Edits to a nanobody directed at a bacterial NADPH-dependent 7-cyano-7-deazaguanine reductase

Target sequence: MDFTETPSADQLETFPNPKPGRDYSIEIICPEFTSVCPKTGQPDYGTIVFTYTPGEKCVELKSLKLYLQRFRNQGIFYEQVTNRLLDDFVEASQPVRCVVVSKWTPRGGISTNVTASYTAEQTRPG

Starting nanobody (VHH): QVQLQESGGGSVQAGGSLTLSCAASGYEDEKGFEGWFRQAPGKENEGVAAIMLSDGGETYADSVKGRFTISRDNAKDTVYLRMNSLKPEDTAIYYCASVVFDTEDNTPNMYWGQGTQVTVSS

A model of the two together, with the target as the first chain:
């Protein structure tokens, strides 16, 4: 499989939230994530977990899988990729809240987890 | 528990070829990565090539692209590294490695073989 294009938020498809206004949470667990360390050129392996409360739209899972696969050859630090995934997910689905957690295989006996979060601004009625 | 056994190492002249094999056992799931790392004397361990078990996607270190090919025989649970156009700088202990994702907490875990020596003479 040849993934020559840069991953983009445009790849993420959405569908209407079946319960708008309900405060519920969706957890999407994405093992088999890989990217490239920009400093060493070595592969990084991890699990990405998206947890979000949808607004008007939910994220379609096949499109999410394909979006994540495009990172396979991207040189990107753990911190950069986790924030990028959050930004793209938020751009596509405009959730009420979203948290992205990434968990990475150890390097030199050290394990890294990165957490990035977003909360939409709310407008209070008068 | 995942167990990995490498074979196929040896000595070869520059420009030659070798194929490494890694027999795996103990997999409960078909999810994860299998691949090869190498360590030359006095150097850090470096990733060489990997294959994703679920879709067969391959990755390679820049230093080996076009020369090395990873492949997998799913019936035998065996991954291969075909190394062509070998150079003295490819001399290293080559380790088979597997990344398996814990189904309960999604932690990626790494398992290693014992290594096989590849020596490339000038």
């Amino acid at each position: 499989m040849d993934f020559t294009e840069t991953p983009s938020a445009d790849q993420l498809e959405t569908f209407p939230n079946p319960k708008p206004g309900r405060d519920y949470s969706i957890e999407i667990i994405c093992p088999e994530f890989t990217s490239v360390c920009p400093k060493t050129g070595q592969p990084d392996y991890g699990t990405i977990v998206f947890t979000y409360t949808p607004g008007e739209k939910c994220v379609e899972l096949k499109s999410l899988k394909l979006y994540l696969q495009r990172f396979r050859n991207q040189g990107i630090f753990y911190e950069q990729v986790t924030n990028r995934l959050l930004d793209d997910f938020v751009e596509a689905s405009q959730p009420v809240r979203c948290v992205v957690v990434s968990k990475w295989t150890p390097r030199g006996g050290i394990s890294t987890n990165v957490t990035a979060s977003y909360t939409a601004e709310q407008t209070r009625p008068g | 528990q995942v167990q990995l056994q490498e074979s196929g190492g040896g000595s070869v002249q520059a420009g030659g070829s070798l194929t490494l094999s890694c027999a795996a056992s103990g997999y409960e799931d078909e999810k994860g990565f299998e691949g090869w790392f190498r360590q030359a004397p006095g150097k850090e361990n470096e990733g060489v090539a990997a294959i994703m078990l679920s879709d067969g996607g391959e990755t390679y270190a820049d230093s080996v692209k076009g020369r090395f090919t990873i492949s997998r025989d799913n019936a035998k649970d065996t991954v291969y590294l075909r190394m062509n156009s070998l150079k003295p700088e490819d001399t290293a202990i080559y380790y088979c490695a597997s990344v398996v994702f814990d189904t309960e907490d999604n932690t990626p875990n790494m398992y290693w073989g014992q290594g096989t020596q590849v020596t490339v003479s000038s």

The site on the reductase comprised strand residues, including T34, Q42, Y45, T47 and K103, loop residues such as P31, E32 and T105, and a helix bearing Q69 and R72. In the starting design, the binder's CDR1 and CDR2 converged on target E32, CDR2 also reached the helix, and CDR3 lay across the strands. All structures and outcomes were computed, and no affinity measurement supports them.

Numbering is sequential along each chain, without an antibody scheme. Target residues are labelled as such, and all others belong to the binder. Each candidate was built from and compared with the template, the best design up to that point.

(1) F101→Y was predicted to strengthen the interface. In CDR3, F101 had packed against target P31, E32, G46 and T47. Tyrosine kept most of this packing and added hydrogen bonds to the backbone of target E32 and G46, although N106 stopped packing on target T47. The hydroxyl probably anchored the ring to exposed backbone groups. This candidate became the template.

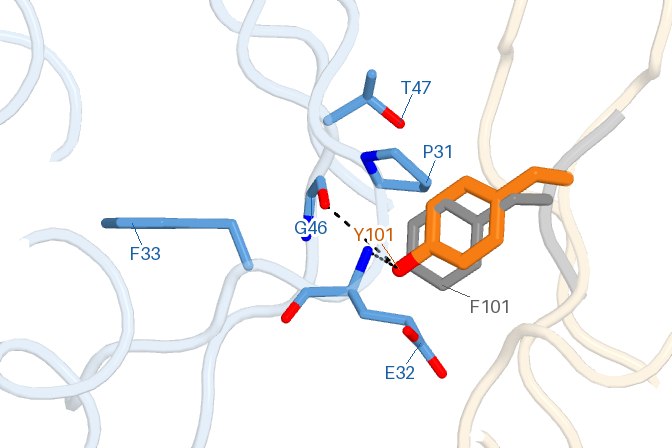
F101→Y beside target P31, E32, G46 and T47, with the old side chain gray, the new one orange and target residues blue. Here and below, any dashes link polar atoms that lie close in one sampled model; the text counts only contacts that most of the models share.

(2) With F33→L/M52→Y, predicted affinity rose greatly. In CDR1, F33 had touched target E32, F33, T34 and Y45, whereas leucine touched only target Y45. In CDR2, tyrosine kept methionine's packing on target R72 and hydrogen-bonded to target T34. Framework F37 also gained contact with target Y45, while D55 came near the like-charged target E32. The smaller leucine may have made room for tyrosine, but neither edit was tested alone. Both were carried forward.

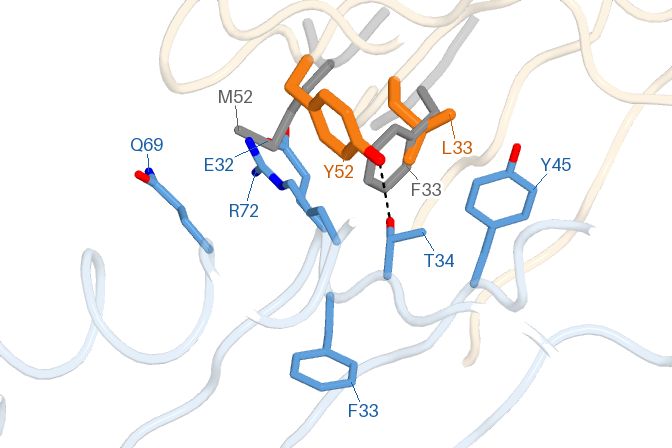
F33→L/M52→Y with target E32, T34, Y45 and R72.

(3) Y52→G/P108→N greatly weakened predicted binding. Glycine gave up the contacts with target T34 and R72. In CDR3, asparagine replaced proline's packing on target G46, K103, W104 and T105 with a hydrogen bond to target T47. The binder shifted, making new contacts elsewhere but losing those between Y101 and target E32. Removing either ring could have been responsible. The template was retained.

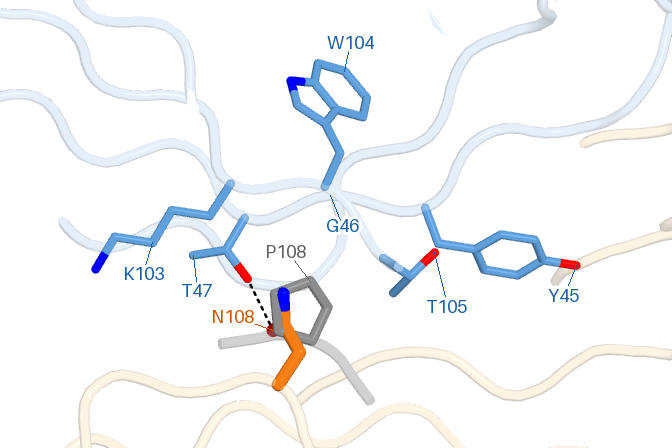
P108→N with target G46, T47, K103, W104 and T105.

(4) In the model, K31→Y left the strength of the interface about the same. The CDR1 lysine had only grazed target E32, whereas tyrosine packed on target P31 and E32. G32 gained a backbone hydrogen bond to target E32, and N106 lost its packing on target T47. These changes may have offset one another, and the edit was not adopted.

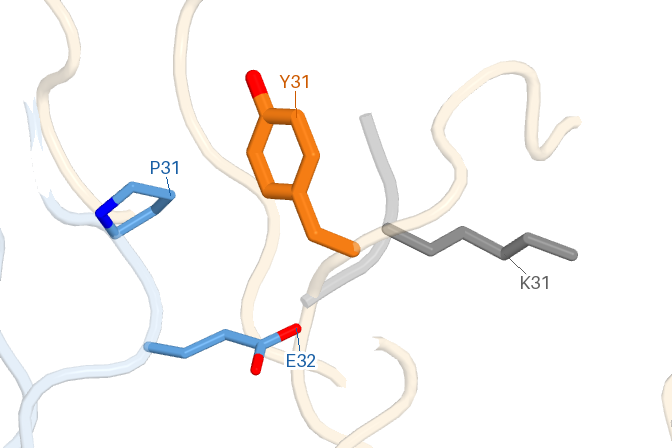
K31→Y near target P31 and E32, with the old binder laid onto the new pose.

(5) With Y52→M/L53→M, expected affinity fell sharply, and the binder could not be placed reliably. Y52 had engaged target T34 and R72, while its CDR2 neighbour L53 had scarcely reached target E32. Methionine could not supply the tyrosine hydroxyl, but the starting design had docked with M52, so that loss was not a complete explanation. Both edits were discarded.

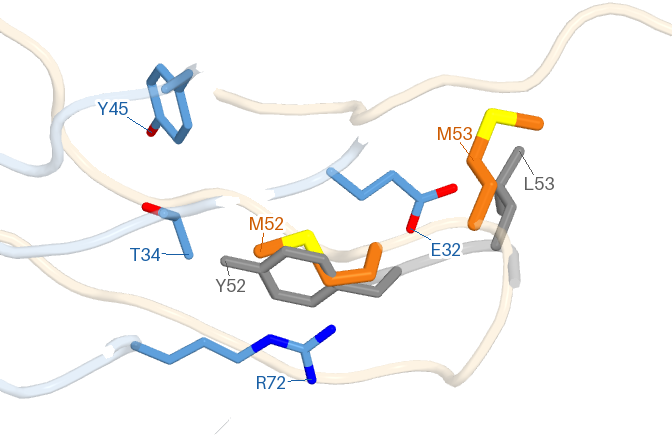
Y52→M/L53→M with target E32, T34 and R72.

(6) Y101→R was predicted to weaken binding greatly. Arginine still packed on target P31 but lost tyrosine's packing and backbone hydrogen bond at target E32, and N106 no longer packed on target T47. Despite the nearby glutamate, no salt bridge formed. The position appeared to suit a flat, hydroxyl-bearing ring better than a flexible cation. The template was unchanged.

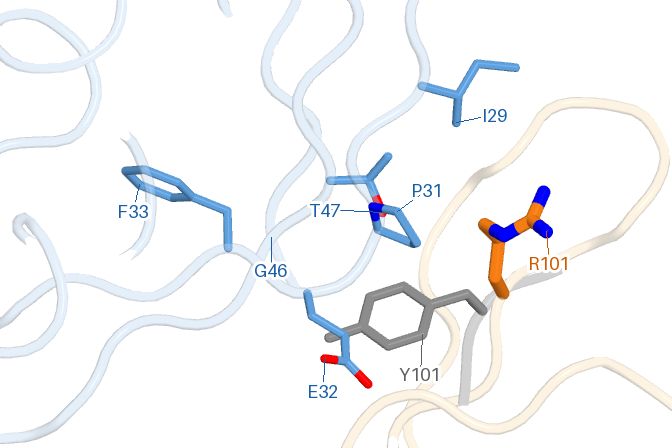
Y101→R with target P31, E32, G46 and T47.

(7) The model indicated a much weaker interface for Y101→F/M110→L. Phenylalanine kept contact with target P31 but lost target E32. In CDR3, M110 had packed on target Y45, whereas leucine touched target T105, and P108 lost contact with target G46. The result agreed with the preference for tyrosine in candidate 1, although the leucine may also have contributed. Neither edit was kept.

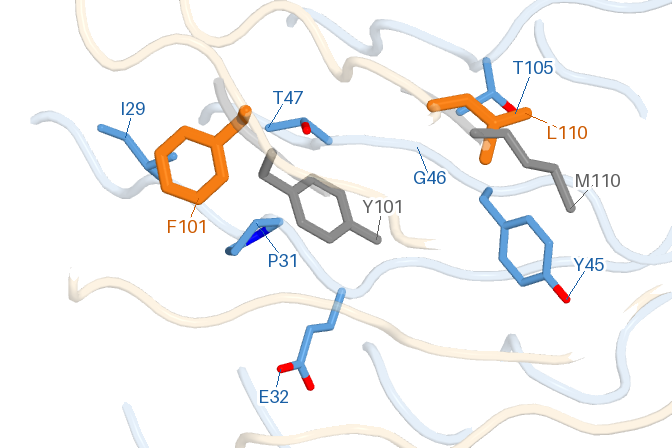
Y101→F/M110→L with target P31, E32, Y45 and T105.

(8) With G32→R/Y52→E, computed affinity dropped steeply, and no dependable pose emerged. G32 had lain at the edge of target E32 in CDR1, and Y52 had contacted target T34 and R72. Although the new charges looked complementary to target E32 and R72, arginine may have crowded the loop, and glutamate lacked the packing surface of a ring. The template was retained.

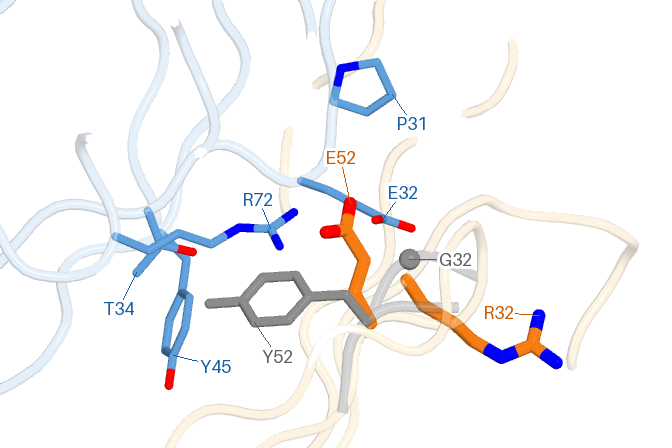
G32→R/Y52→E near target E32, T34 and R72, with the variant laid onto the earlier pose.

(9) D105→T/N106→P greatly weakened modelled binding. In CDR3, D105 had made a backbone hydrogen bond to target K103, whereas threonine made no persistent contact. Proline preserved the packing of N106 on target I29 and T47 and its backbone hydrogen bond to target T47. The visible loss was thus at position 105, but proline could also have strained the loop. The pair was dropped.

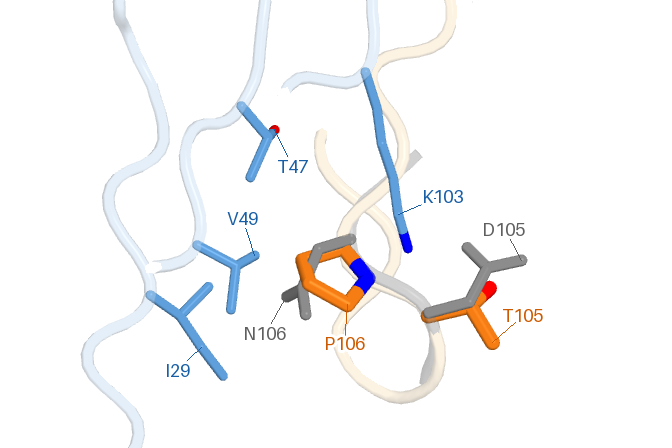
D105→T/N106→P with target I29, T47 and K103.

(10) M110→E was predicted to weaken the interface. Glutamate touched target T105 and formed a salt bridge with target R107, but methionine's packing on target Y45 disappeared, as did that of P108 on target G46. The ion pair apparently did not repay the lost nonpolar contact. The same packing had been lost with leucine in candidate 7. M110 was retained.

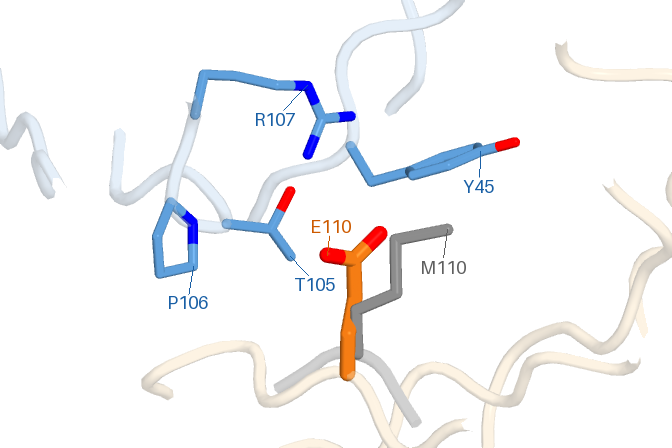
M110→E with target Y45, T105 and R107.

(11) With K31→Y/G57→S, predicted affinity rose. Y31 again packed on target P31 and E32. In CDR2, serine hydrogen-bonded to target R72, which glycine had hardly reached. G32 and L53 gained backbone hydrogen bonds to target E32, while Y52 lost packing on target T34 and D55 lost its salt bridge with target R72. Since K31→Y alone had changed little, the serine probably made the difference, by itself or together with Y31. This candidate became the template.

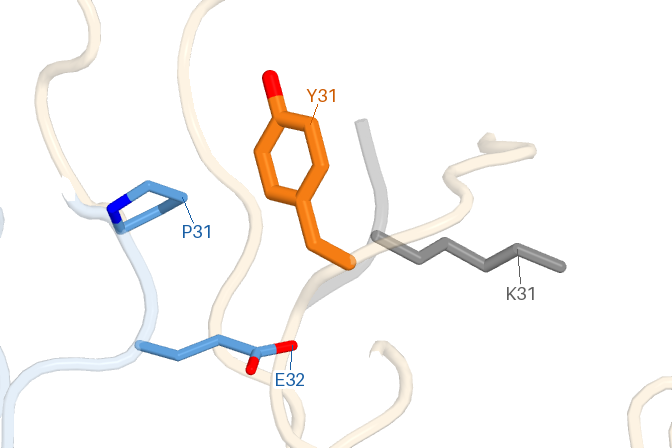
K31→Y near target P31 and E32, with the old binder laid onto the new pose.

(12) G32→Q/L33→K greatly weakened predicted binding and left the binder without a credible placement. G32 had made a backbone hydrogen bond to target E32, and L33 had packed on target Y45. Glutamine may have distorted CDR1, while lysine would have put a charge into a nonpolar contact. Their effects could not be separated, and neither was carried forward.

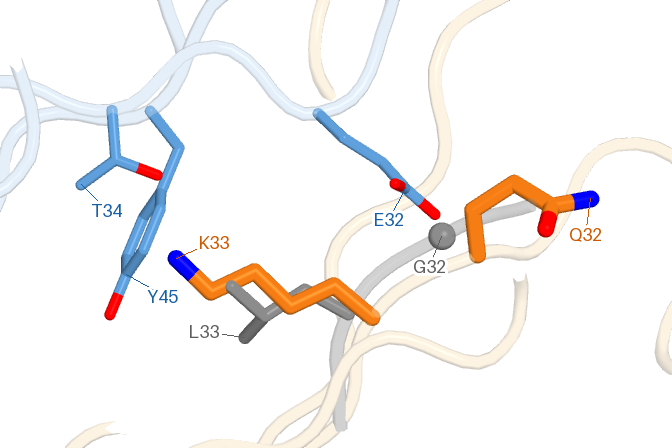
G32→Q/L33→K near target E32, T34 and Y45, with the variant laid onto the earlier pose.

(13) According to the model, S54→A/P108→G weakened the interface severely, and the pose became uncertain. In CDR2, S54 had hydrogen-bonded to target E32 through both backbone and side chain. P108 had packed on target G46, K103, W104 and T105. Alanine removed the hydroxyl, and glycine removed a ring that probably also stiffened CDR3. Either loss could have mattered. The template was unchanged.

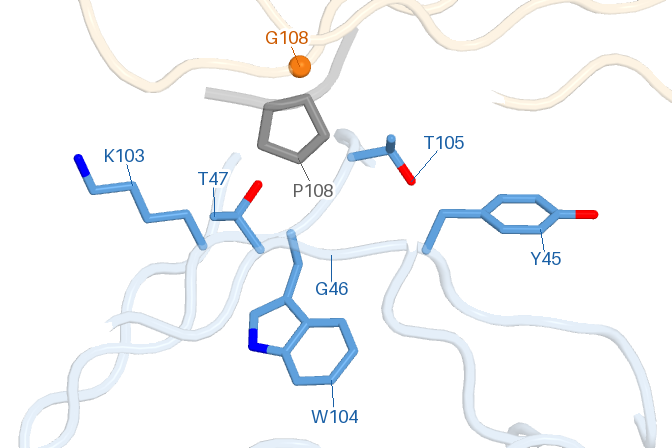
P108→G near target G46, K103, W104 and T105, with the variant laid onto the earlier pose.

(14) With G32→N, expected affinity fell greatly, and no reliable complex was obtained. Glycine had contacted target E32 through its backbone, which asparagine could in principle also have done. This lone edit therefore suggested limited space or a loop conformation that favored glycine, consistent with the arginine and glutamine of candidates 8 and 12. G32 was retained.

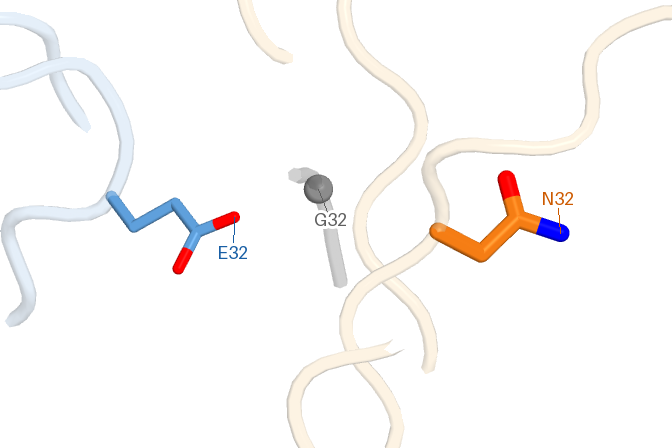
G32→N beside target E32.

(15) S57→Q/N109→Q weakened predicted binding. Q57 kept the hydrogen bond to target R72, and position 109 in CDR3 remained in only marginal contact with target T105. D55 regained its salt bridge with target R72, but F37 lost packing on target P43 and L53 lost its backbone hydrogen bond to target E32. The longer side chains may have displaced their neighbours, although the direct contacts did not explain the decline. Neither edit was kept.

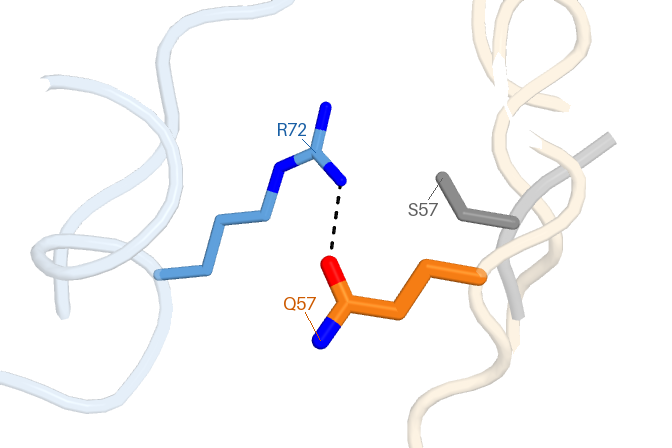
S57→Q beside target R72.

(16) Y101→Q/D105→K gave a much weaker modelled interface, with no trustworthy pose. Y101 had packed on target P31, E32 and T47 and hydrogen-bonded to the backbone of target E32, while D105 had made a backbone hydrogen bond to target K103. Glutamine lacked the ring, and the new lysine may have been repelled by target K103. The template was retained.

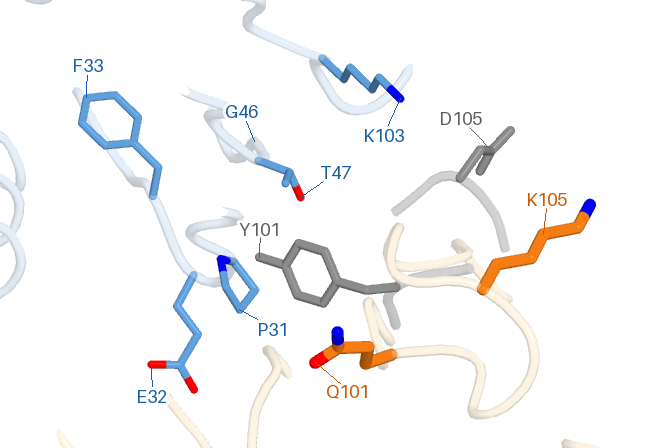
Y101→Q/D105→K with target P31, E32, T47 and K103.

(17) With Y52→F/N106→V, computed affinity fell markedly. Phenylalanine packed on target E32, T34 and R72 but could not hydrogen-bond to target T34. Valine only brushed target I29, T47 and K103, losing asparagine's packing on the first and its backbone hydrogen bond to the second. Both positions thus lost a polar anchor, and the cost could not be assigned to either. Both edits were discarded.

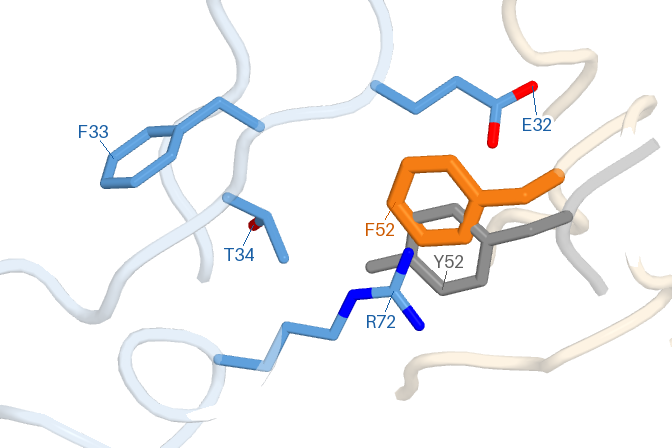
Y52→F with target E32, T34 and R72.

(18) S57→N/Y101→W was predicted to weaken binding greatly, and the binder's position could not be established. S57 had hydrogen-bonded to target R72, and Y101 had fitted against target P31, E32 and T47. Tryptophan may have been too bulky there and lacked the hydroxyl, though an effect of the asparagine was not excluded. The template was unchanged.

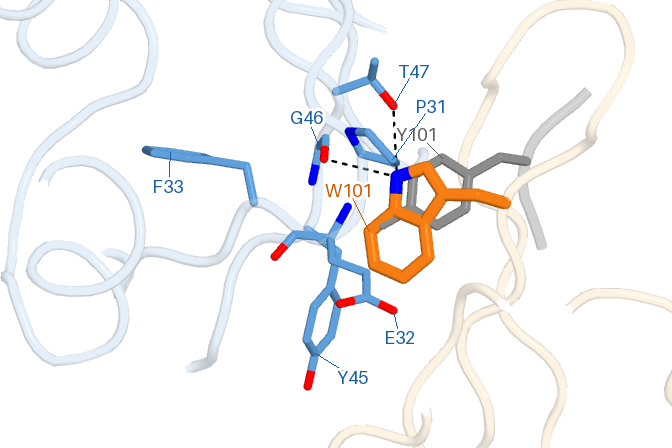
Y101→W with target P31, E32, G46 and T47.

The best design overall was candidate 11, which carried K31→Y/F33→L/M52→Y/G57→S/F101→Y. It had a confidently modelled interface and was predicted to bind far better than the starting nanobody.

Final sequence: QVQLQESGGGSVQAGGSLTLSCAASGYEDEYGLEGWFRQAPGKENEGVAAIYLSDGSETYADSVKGRFTISRDNAKDTVYLRMNSLKPEDTAIYYCASVVYDTEDNTPNMYWGQGTQVTVSS

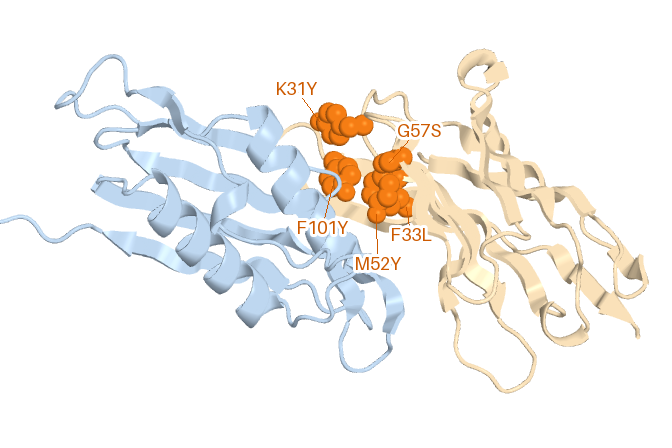
The final complex, with the target pale blue, the binder pale orange and side chains that differ from the start shown as orange spheres.

The predictions favored a binder that surrounded target E32 with hydrogen bonds and ring packing. The clearest preferences, each supported by a single edit, were tyrosine at 101, glycine at 32 and methionine over glutamate at 110. Target Y45 was best served by nonpolar side chains, namely L33, F37, V99 and M110. Evidence from paired edits also favored Y52 between target T34 and R72, small hydroxyl-bearing serines at 54 and 57, proline at 108 against target K103 to T105, and D105 and N106 for their backbone contacts with target K103 and T47. Y31 added packing but no evident benefit alone.

The predictions disfavored adding a side chain at 32, removing the rings or hydroxyls at 52 and 101, and trading established packing for charge, even where an oppositely charged target residue lay close by.